Q: The target is a DUF4238 domain-containing protein from Paracoccus.

Target sequence: MANRSHYLPRASVISKLSVMDQALILDAHRRRLEEEAGRYVLKTCVGRREVLRSVRDRMRRLTKTANELGFWLDSEKEAT

Starting nanobody: EVQLVESGGGLVQAGGSLRLSCVASGIDIRYDLMAWYRQPPGNERDWVATILFSITRYADSVKGRFTVSRDNAKNTLYLQMNSLEPEDTATYYCWDLSEDIWGQGTLVTVSS

A: The structures and outcomes here are all computed predictions, and none comes from a binding measurement.

Q: Numbering sequentially along each chain, what do L52G, F53L and R57Y do together in the nanobody's CDR2?

A: They are predicted to diminish binding greatly. Originally, binder L52 lies against target A37 and V41, F53 against E34, A37, V55 and M59, and R57 against L42. The variant cannot be placed reliably. Shrinking two hydrophobic side chains may leave a gap, though no single swap can be blamed.

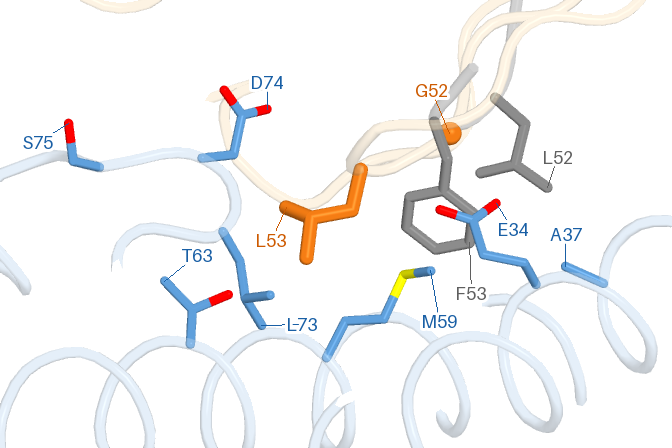
F53L and L52G near target E34, A37 and M59, with old side chains gray, new ones orange and target residues blue. Only one of the repeated predictions is pictured each time, with dashes for its possible hydrogen bonds; the text follows the consensus of the predictions, so the two can differ.

Q: What about Y31H in CDR1, with T50K and R57N in CDR2?

A: This step ranks far worse than the start, and its pose is uncertain. Binder Y31 normally rests on target R56, M59 and R60 and hydrogen-bonds to T63, while T50 grazes V41 and R57 meets L42. A more polar ring or a lysine beside valine could each be costly.

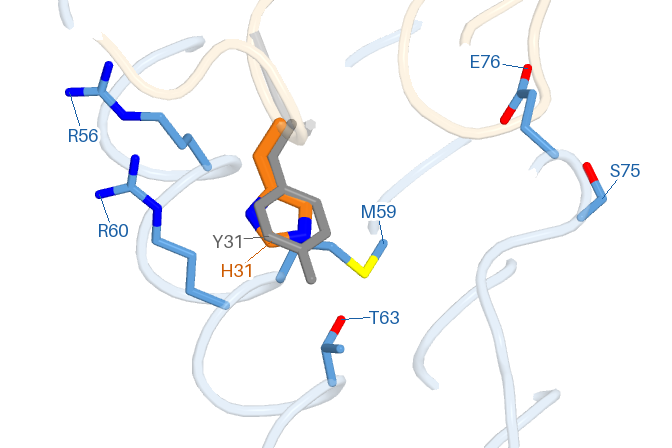
Y31H with target R56, M59, R60 and T63.

Q: And L33M alone, in CDR1?

A: The nanobody is predicted to bind much more weakly. Its leucine sits against target V41 and L52, whereas methionine yields no dependable pose. Both are hydrophobic, so leucine's compact, branched shape may be what matters.

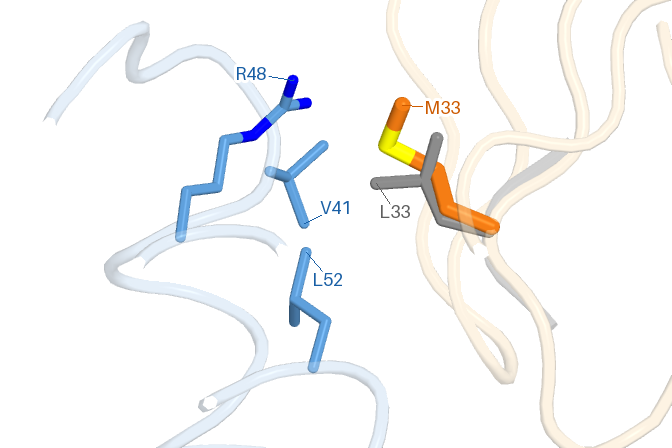
L33M, overlaid on the earlier design's pose, with target V41, R48 and L52.

Q: How do L33N, L52F and the CDR3 swap S98E fare?

A: They rank far worse, with no clear placement. Asparagine brings polarity to the spot facing target V41 and L52, and phenylalanine adds bulk by A37 and V41. Glutamate replaces a serine that has backbone hydrogen bonds with target R49 and R53. Their effects cannot be separated.

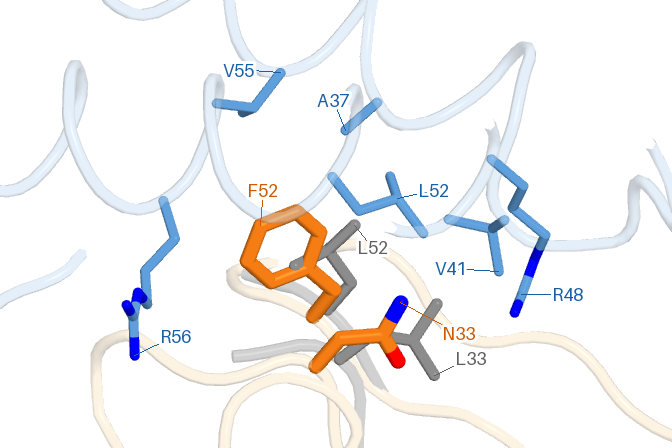
L52F and L33N with target A37, V41 and L52.

Q: What does F53K do in CDR2?

A: It is predicted to diminish binding sharply, leaving the complex unresolved. The binder's ring covers target E34, A37, V55 and M59. Lysine could in principle pair with E34, but the patch is mostly nonpolar and probably needs a broad hydrophobic partner.

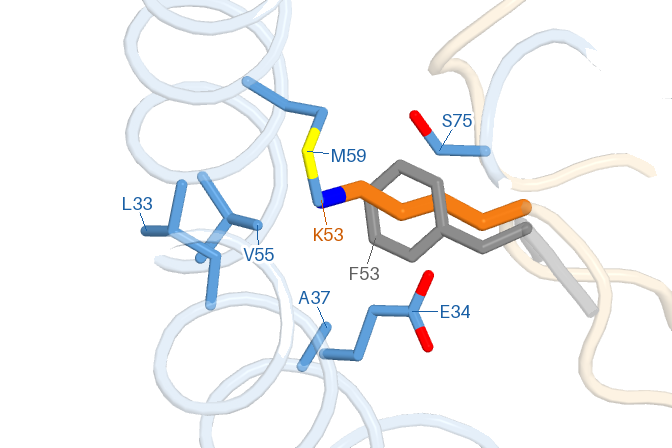
F53K, overlaid on the earlier design's pose, with target E34, A37, V55 and M59.

Q: Suppose the binder takes R30N and L33S in CDR1, plus L97W in CDR3?

A: That ranks far worse, and no credible pose emerges. Binder R30 only skims target S75, but both leucines touch target L52, with binder L33 also reaching V41 and L97 reaching R49. Serine may leave a hollow and tryptophan may crowd its neighbours.

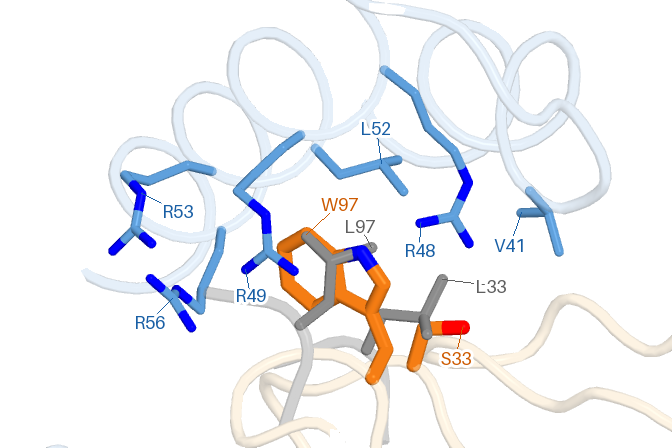
L97W and L33S with target V41, R49 and L52.

Q: What happens with S98D in CDR3?

A: The design is predicted to bind far more weakly and has no trustworthy pose. Binder S98 makes backbone hydrogen bonds with target R49 and R53. An acid looks attractive beside arginines, so these contacts don't explain the loss; aspartate might distort the loop.

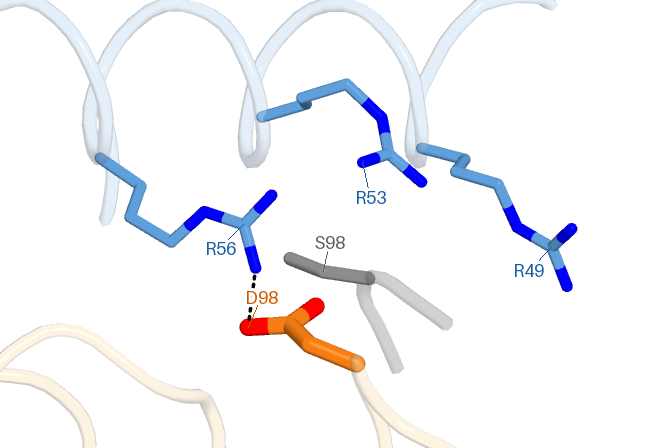
S98D with target R49, R53 and R56.

Q: And R57K in CDR2?

A: It ranks about level with the start, which remains the running best. Lysine leans on target L42 just as arginine does, suggesting that either long side chain can supply this contact.

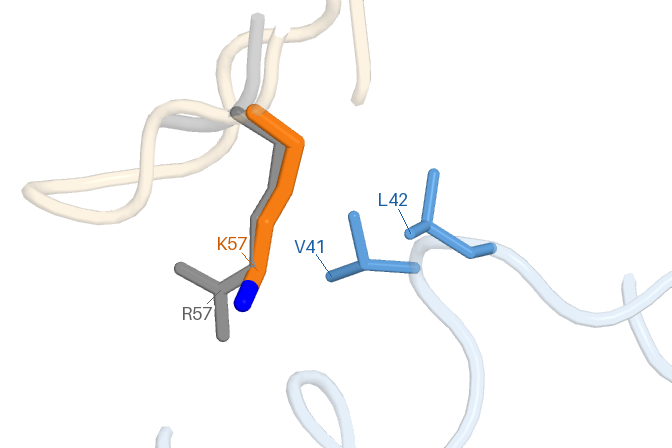
R57K with target V41 and L42.

Q: How does L97V fare in CDR3?

A: A large drop in binding is predicted. The binder's leucine reaches target R49 and L52, while the valine variant cannot be positioned with confidence. Being a carbon shorter and branched nearer the backbone, valine may fall short of them.

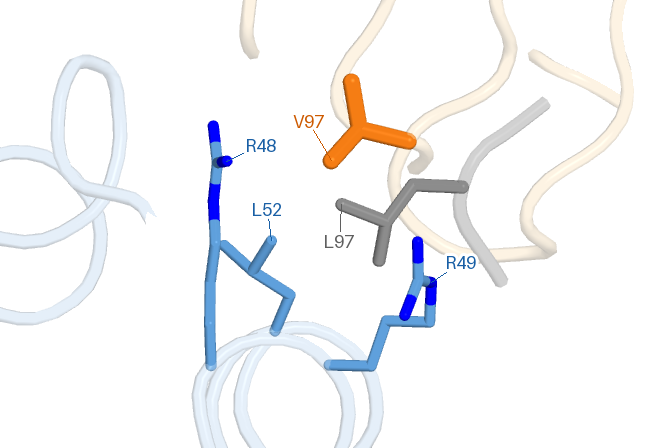
L97V with target R48, R49 and L52.

Q: What about L52E in CDR2?

A: It ranks worse, and the pose is in doubt. Binder L52 faces target A37 and V41, which offer nothing to offset a charge. Nearby target E34 might also repel the glutamate.

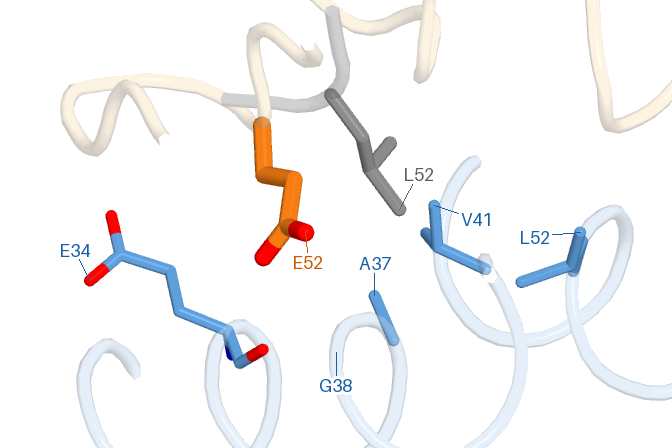
L52E with target E34, A37 and V41.

Q: What does Y31F do in CDR1?

A: It is predicted to boost binding and becomes the running best. The ring stays on target R56, M59 and R60, and trades its hydrogen bond to T63 for simple contact. Elsewhere, binder S54 gains a hydrogen bond to target E34, E99 a salt bridge to R53, and I51 a contact with A79. The ring apparently matters more than the hydroxyl, whose removal may let the binder settle closer.

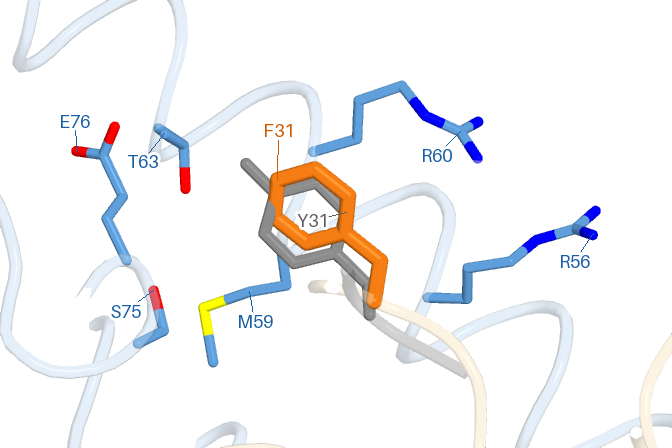
Y31F with target R56, M59, R60 and T63.

Q: On that background, what about I55Y and Y58H in CDR2, with W95Q in CDR3?

A: The trio ranks better and is carried forward. Binder I55 touches target V41, whereas the tyrosine lies on E34 and G38. Positions 58 and 95 give up faint contacts with target T80 and R48. The pose shifts: binder L33 moves from target V41 to A37, W47 picks up V41, and binder R30 pairs with target D74. The tyrosine may contribute, but no swap is isolated.

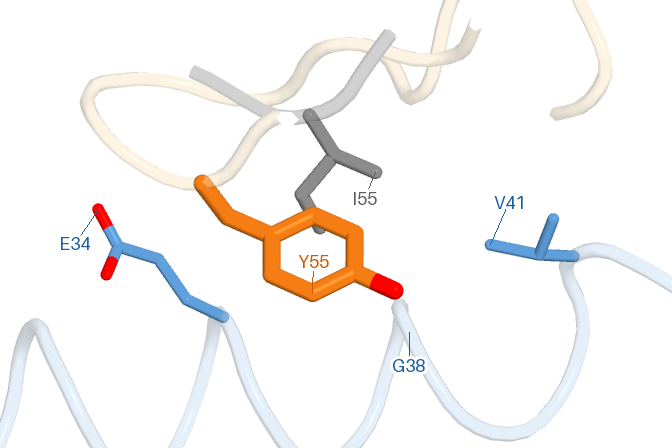
I55Y with target E34, G38 and V41.

Q: And F31A, S54T and L97G, one in each CDR?

A: The design is predicted to bind much more weakly than the running best, without a reliable pose. Alanine removes the ring spanning target R56, M59, R60 and T63. Threonine may disturb the serine's hydrogen bonds to target R30 and E34, while binder L97 has only light contacts to lose. The ring is a plausible cause, but an unconfirmed one.

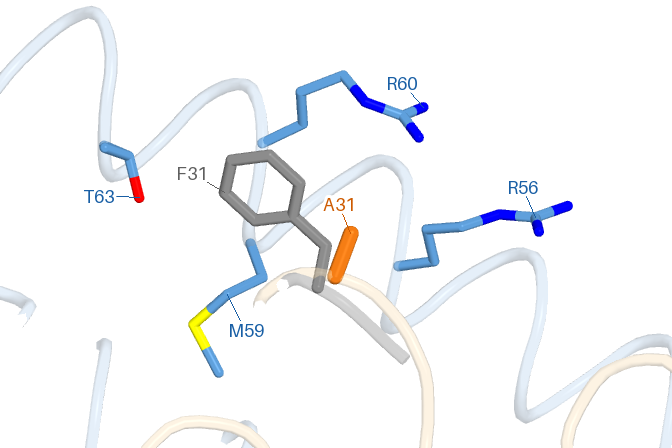
F31A, overlaid on the earlier design's pose, with target R56, M59, R60 and T63.

Q: What does Y55E do in CDR2?

A: It is predicted to bind more tightly, making it the new running best. Tyrosine lies on target E34 and G38; glutamate stays against E34 and forms a backbone hydrogen bond with it, despite their like charges. The pose shifts, and binder F53 gains its own backbone bond with E34 and a contact with V55, while R57 bonds to the backbone of target G38. Binder R30 loses its salt bridge to D74. The gain probably reflects how the loop is reseated.

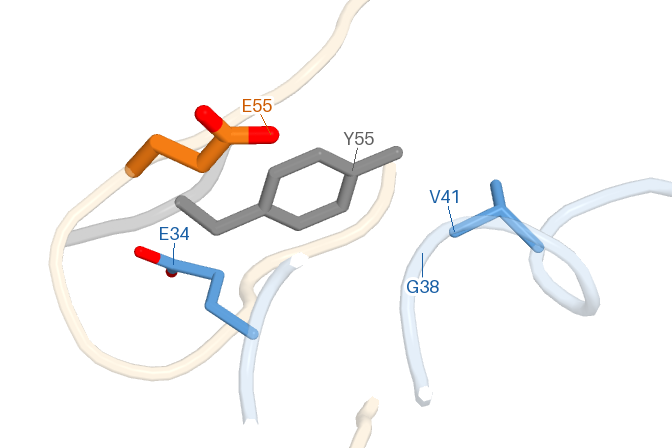
Y55E with target E34, G38 and V41.

Q: How about D32S in CDR1?

A: This step ranks worse. Binder D32 forms a salt bridge with target R56, whereas serine holds no lasting contact, and neighbouring F31 loses R56 too. New contacts from binder L33 and S98 to target L52 don't make up for it. The acid seems to hold R56 in place for the ring.

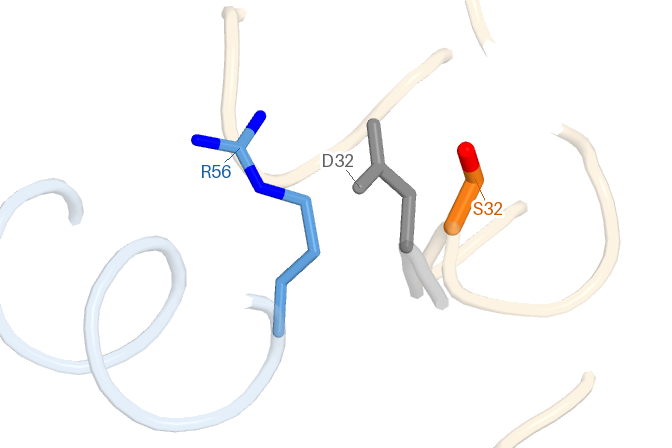
D32S with target R56.

Q: What if D28E and F31L in CDR1 are combined with S54G in CDR2?

A: Together they are predicted to diminish binding substantially. Neither acid at binder position 28 engages the target steadily. Leucine keeps target R60 and T63 but loses R56 and M59. Glycine gives up serine's hydrogen bonds to target E34, and binder F53 and E55 lose their backbone bonds to it. Either set of losses could be responsible.

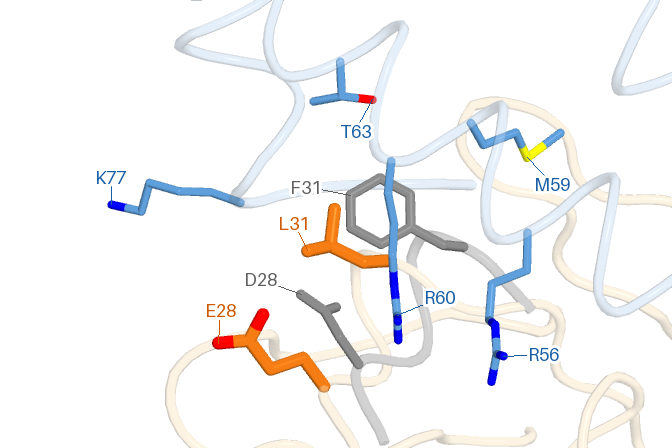
F31L and D28E with target R56, M59, R60 and T63.

Q: And R30K in the binder's CDR1?

A: Predicted binding is essentially unchanged, so the running best stays. Arginine just brushes target K77, while lysine forms a salt bridge with E76, and binder N72 loses its contact with K77. A new salt bridge on the rim need not bring a net gain.

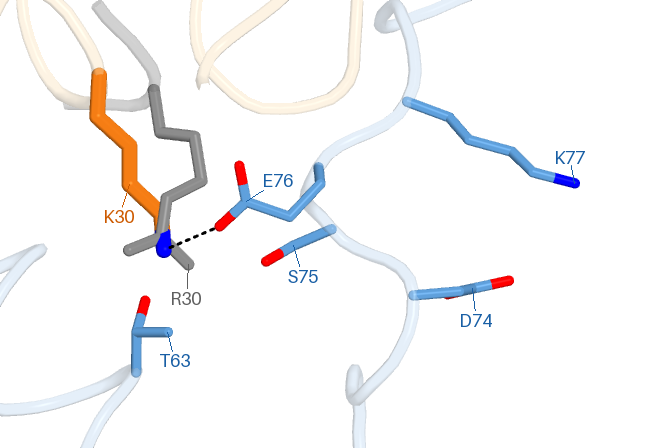
R30K with target E76 and K77.

Q: How do D32E in CDR1 and L52I and S54G in CDR2 fare?

A: They rank far worse. Glutamate keeps the salt bridge to target R56, though binder F31 loses that residue. Isoleucine retains leucine's contact with target E34 and adds V41. Glycine keeps a backbone bond with E34, but the serine side-chain bond disappears, as do the backbone bonds from binder F53 and E55. That network frays in both steps containing S54G, which implicates the swap without isolating it.

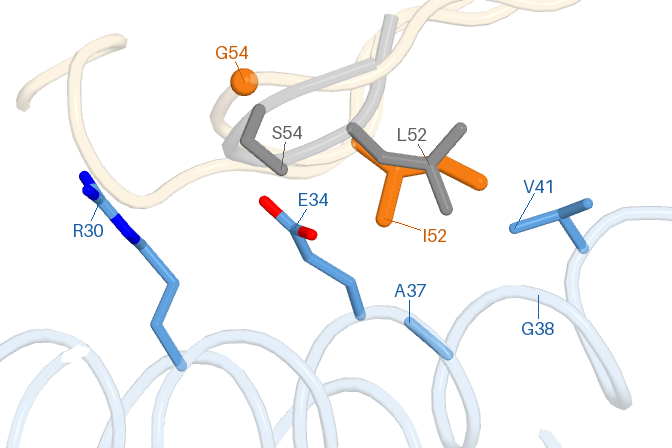
L52I and S54G with target E34, A37 and V41.

Q: What about R30I in the binder's CDR1?

A: The nanobody is predicted to bind far more weakly. Arginine's slight touch on target K77 gives way to equally slight ones on S75 and E76, which explains little. However, the pose shifts: binder F53 loses target V55 and its backbone bond with E34, and L97 loses V41. Since lysine is tolerated, a flexible, positive side chain may help maintain the pose.

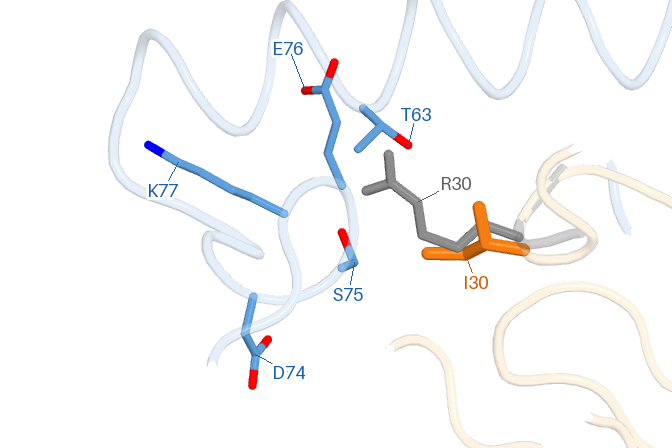
R30I with target S75, E76 and K77.

Q: Which design is best overall?

A: It is the one carrying Y31F, I55E (by way of tyrosine), Y58H and W95Q. It ranks far better than the start, and its predicted interface is moderately confident.

Final sequence: EVQLVESGGGLVQAGGSLRLSCVASGIDIRFDLMAWYRQPPGNERDWVATILFSETRHADSVKGRFTVSRDNAKNTLYLQMNSLEPEDTATYYCQDLSEDIWGQGTLVTVSS

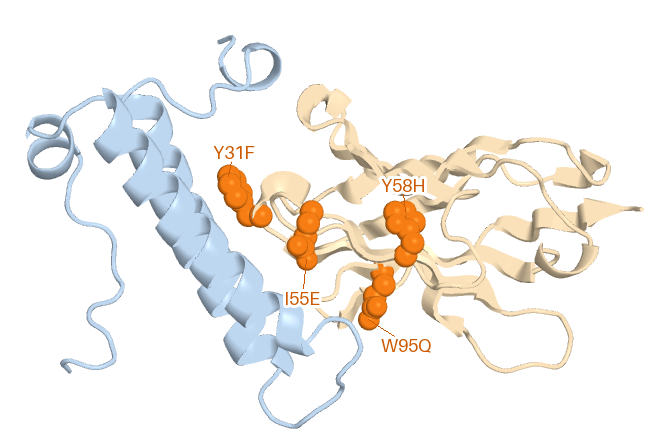
The final complex, with the target pale blue, the binder pale orange and side chains that differ from the start as orange spheres.

Q: What does this target want from a binder?

A: The predictions favor two aromatic anchors on its helices: binder F31 over target R56, M59, R60 and T63, and binder F53 over target R30, L33, E34, V55 and M59. Around target E34, they favor hydrogen bonds from binder S54 and the neighbouring backbone, with glutamate preferred to tyrosine at position 55.

Binder L33, W47, T50 and L97 cover the nonpolar patch of target A37, V41 and L42. Acids meet the target's arginines, with binder D32 pairing with R56, E99 with R53 and R56, and D100 with R48. Arginine and lysine serve about equally at binder position 30, as they do at 57 in the starting design.

The predictions argue against lysine at binder position 53, glutamate at 52, serine at 32, aspartate at 98 and isoleucine at 30, and more tentatively against glycine at 54. Even the mild swaps L33M and L97V fare badly in the starting design, so shape appears to count as much as hydrophobicity.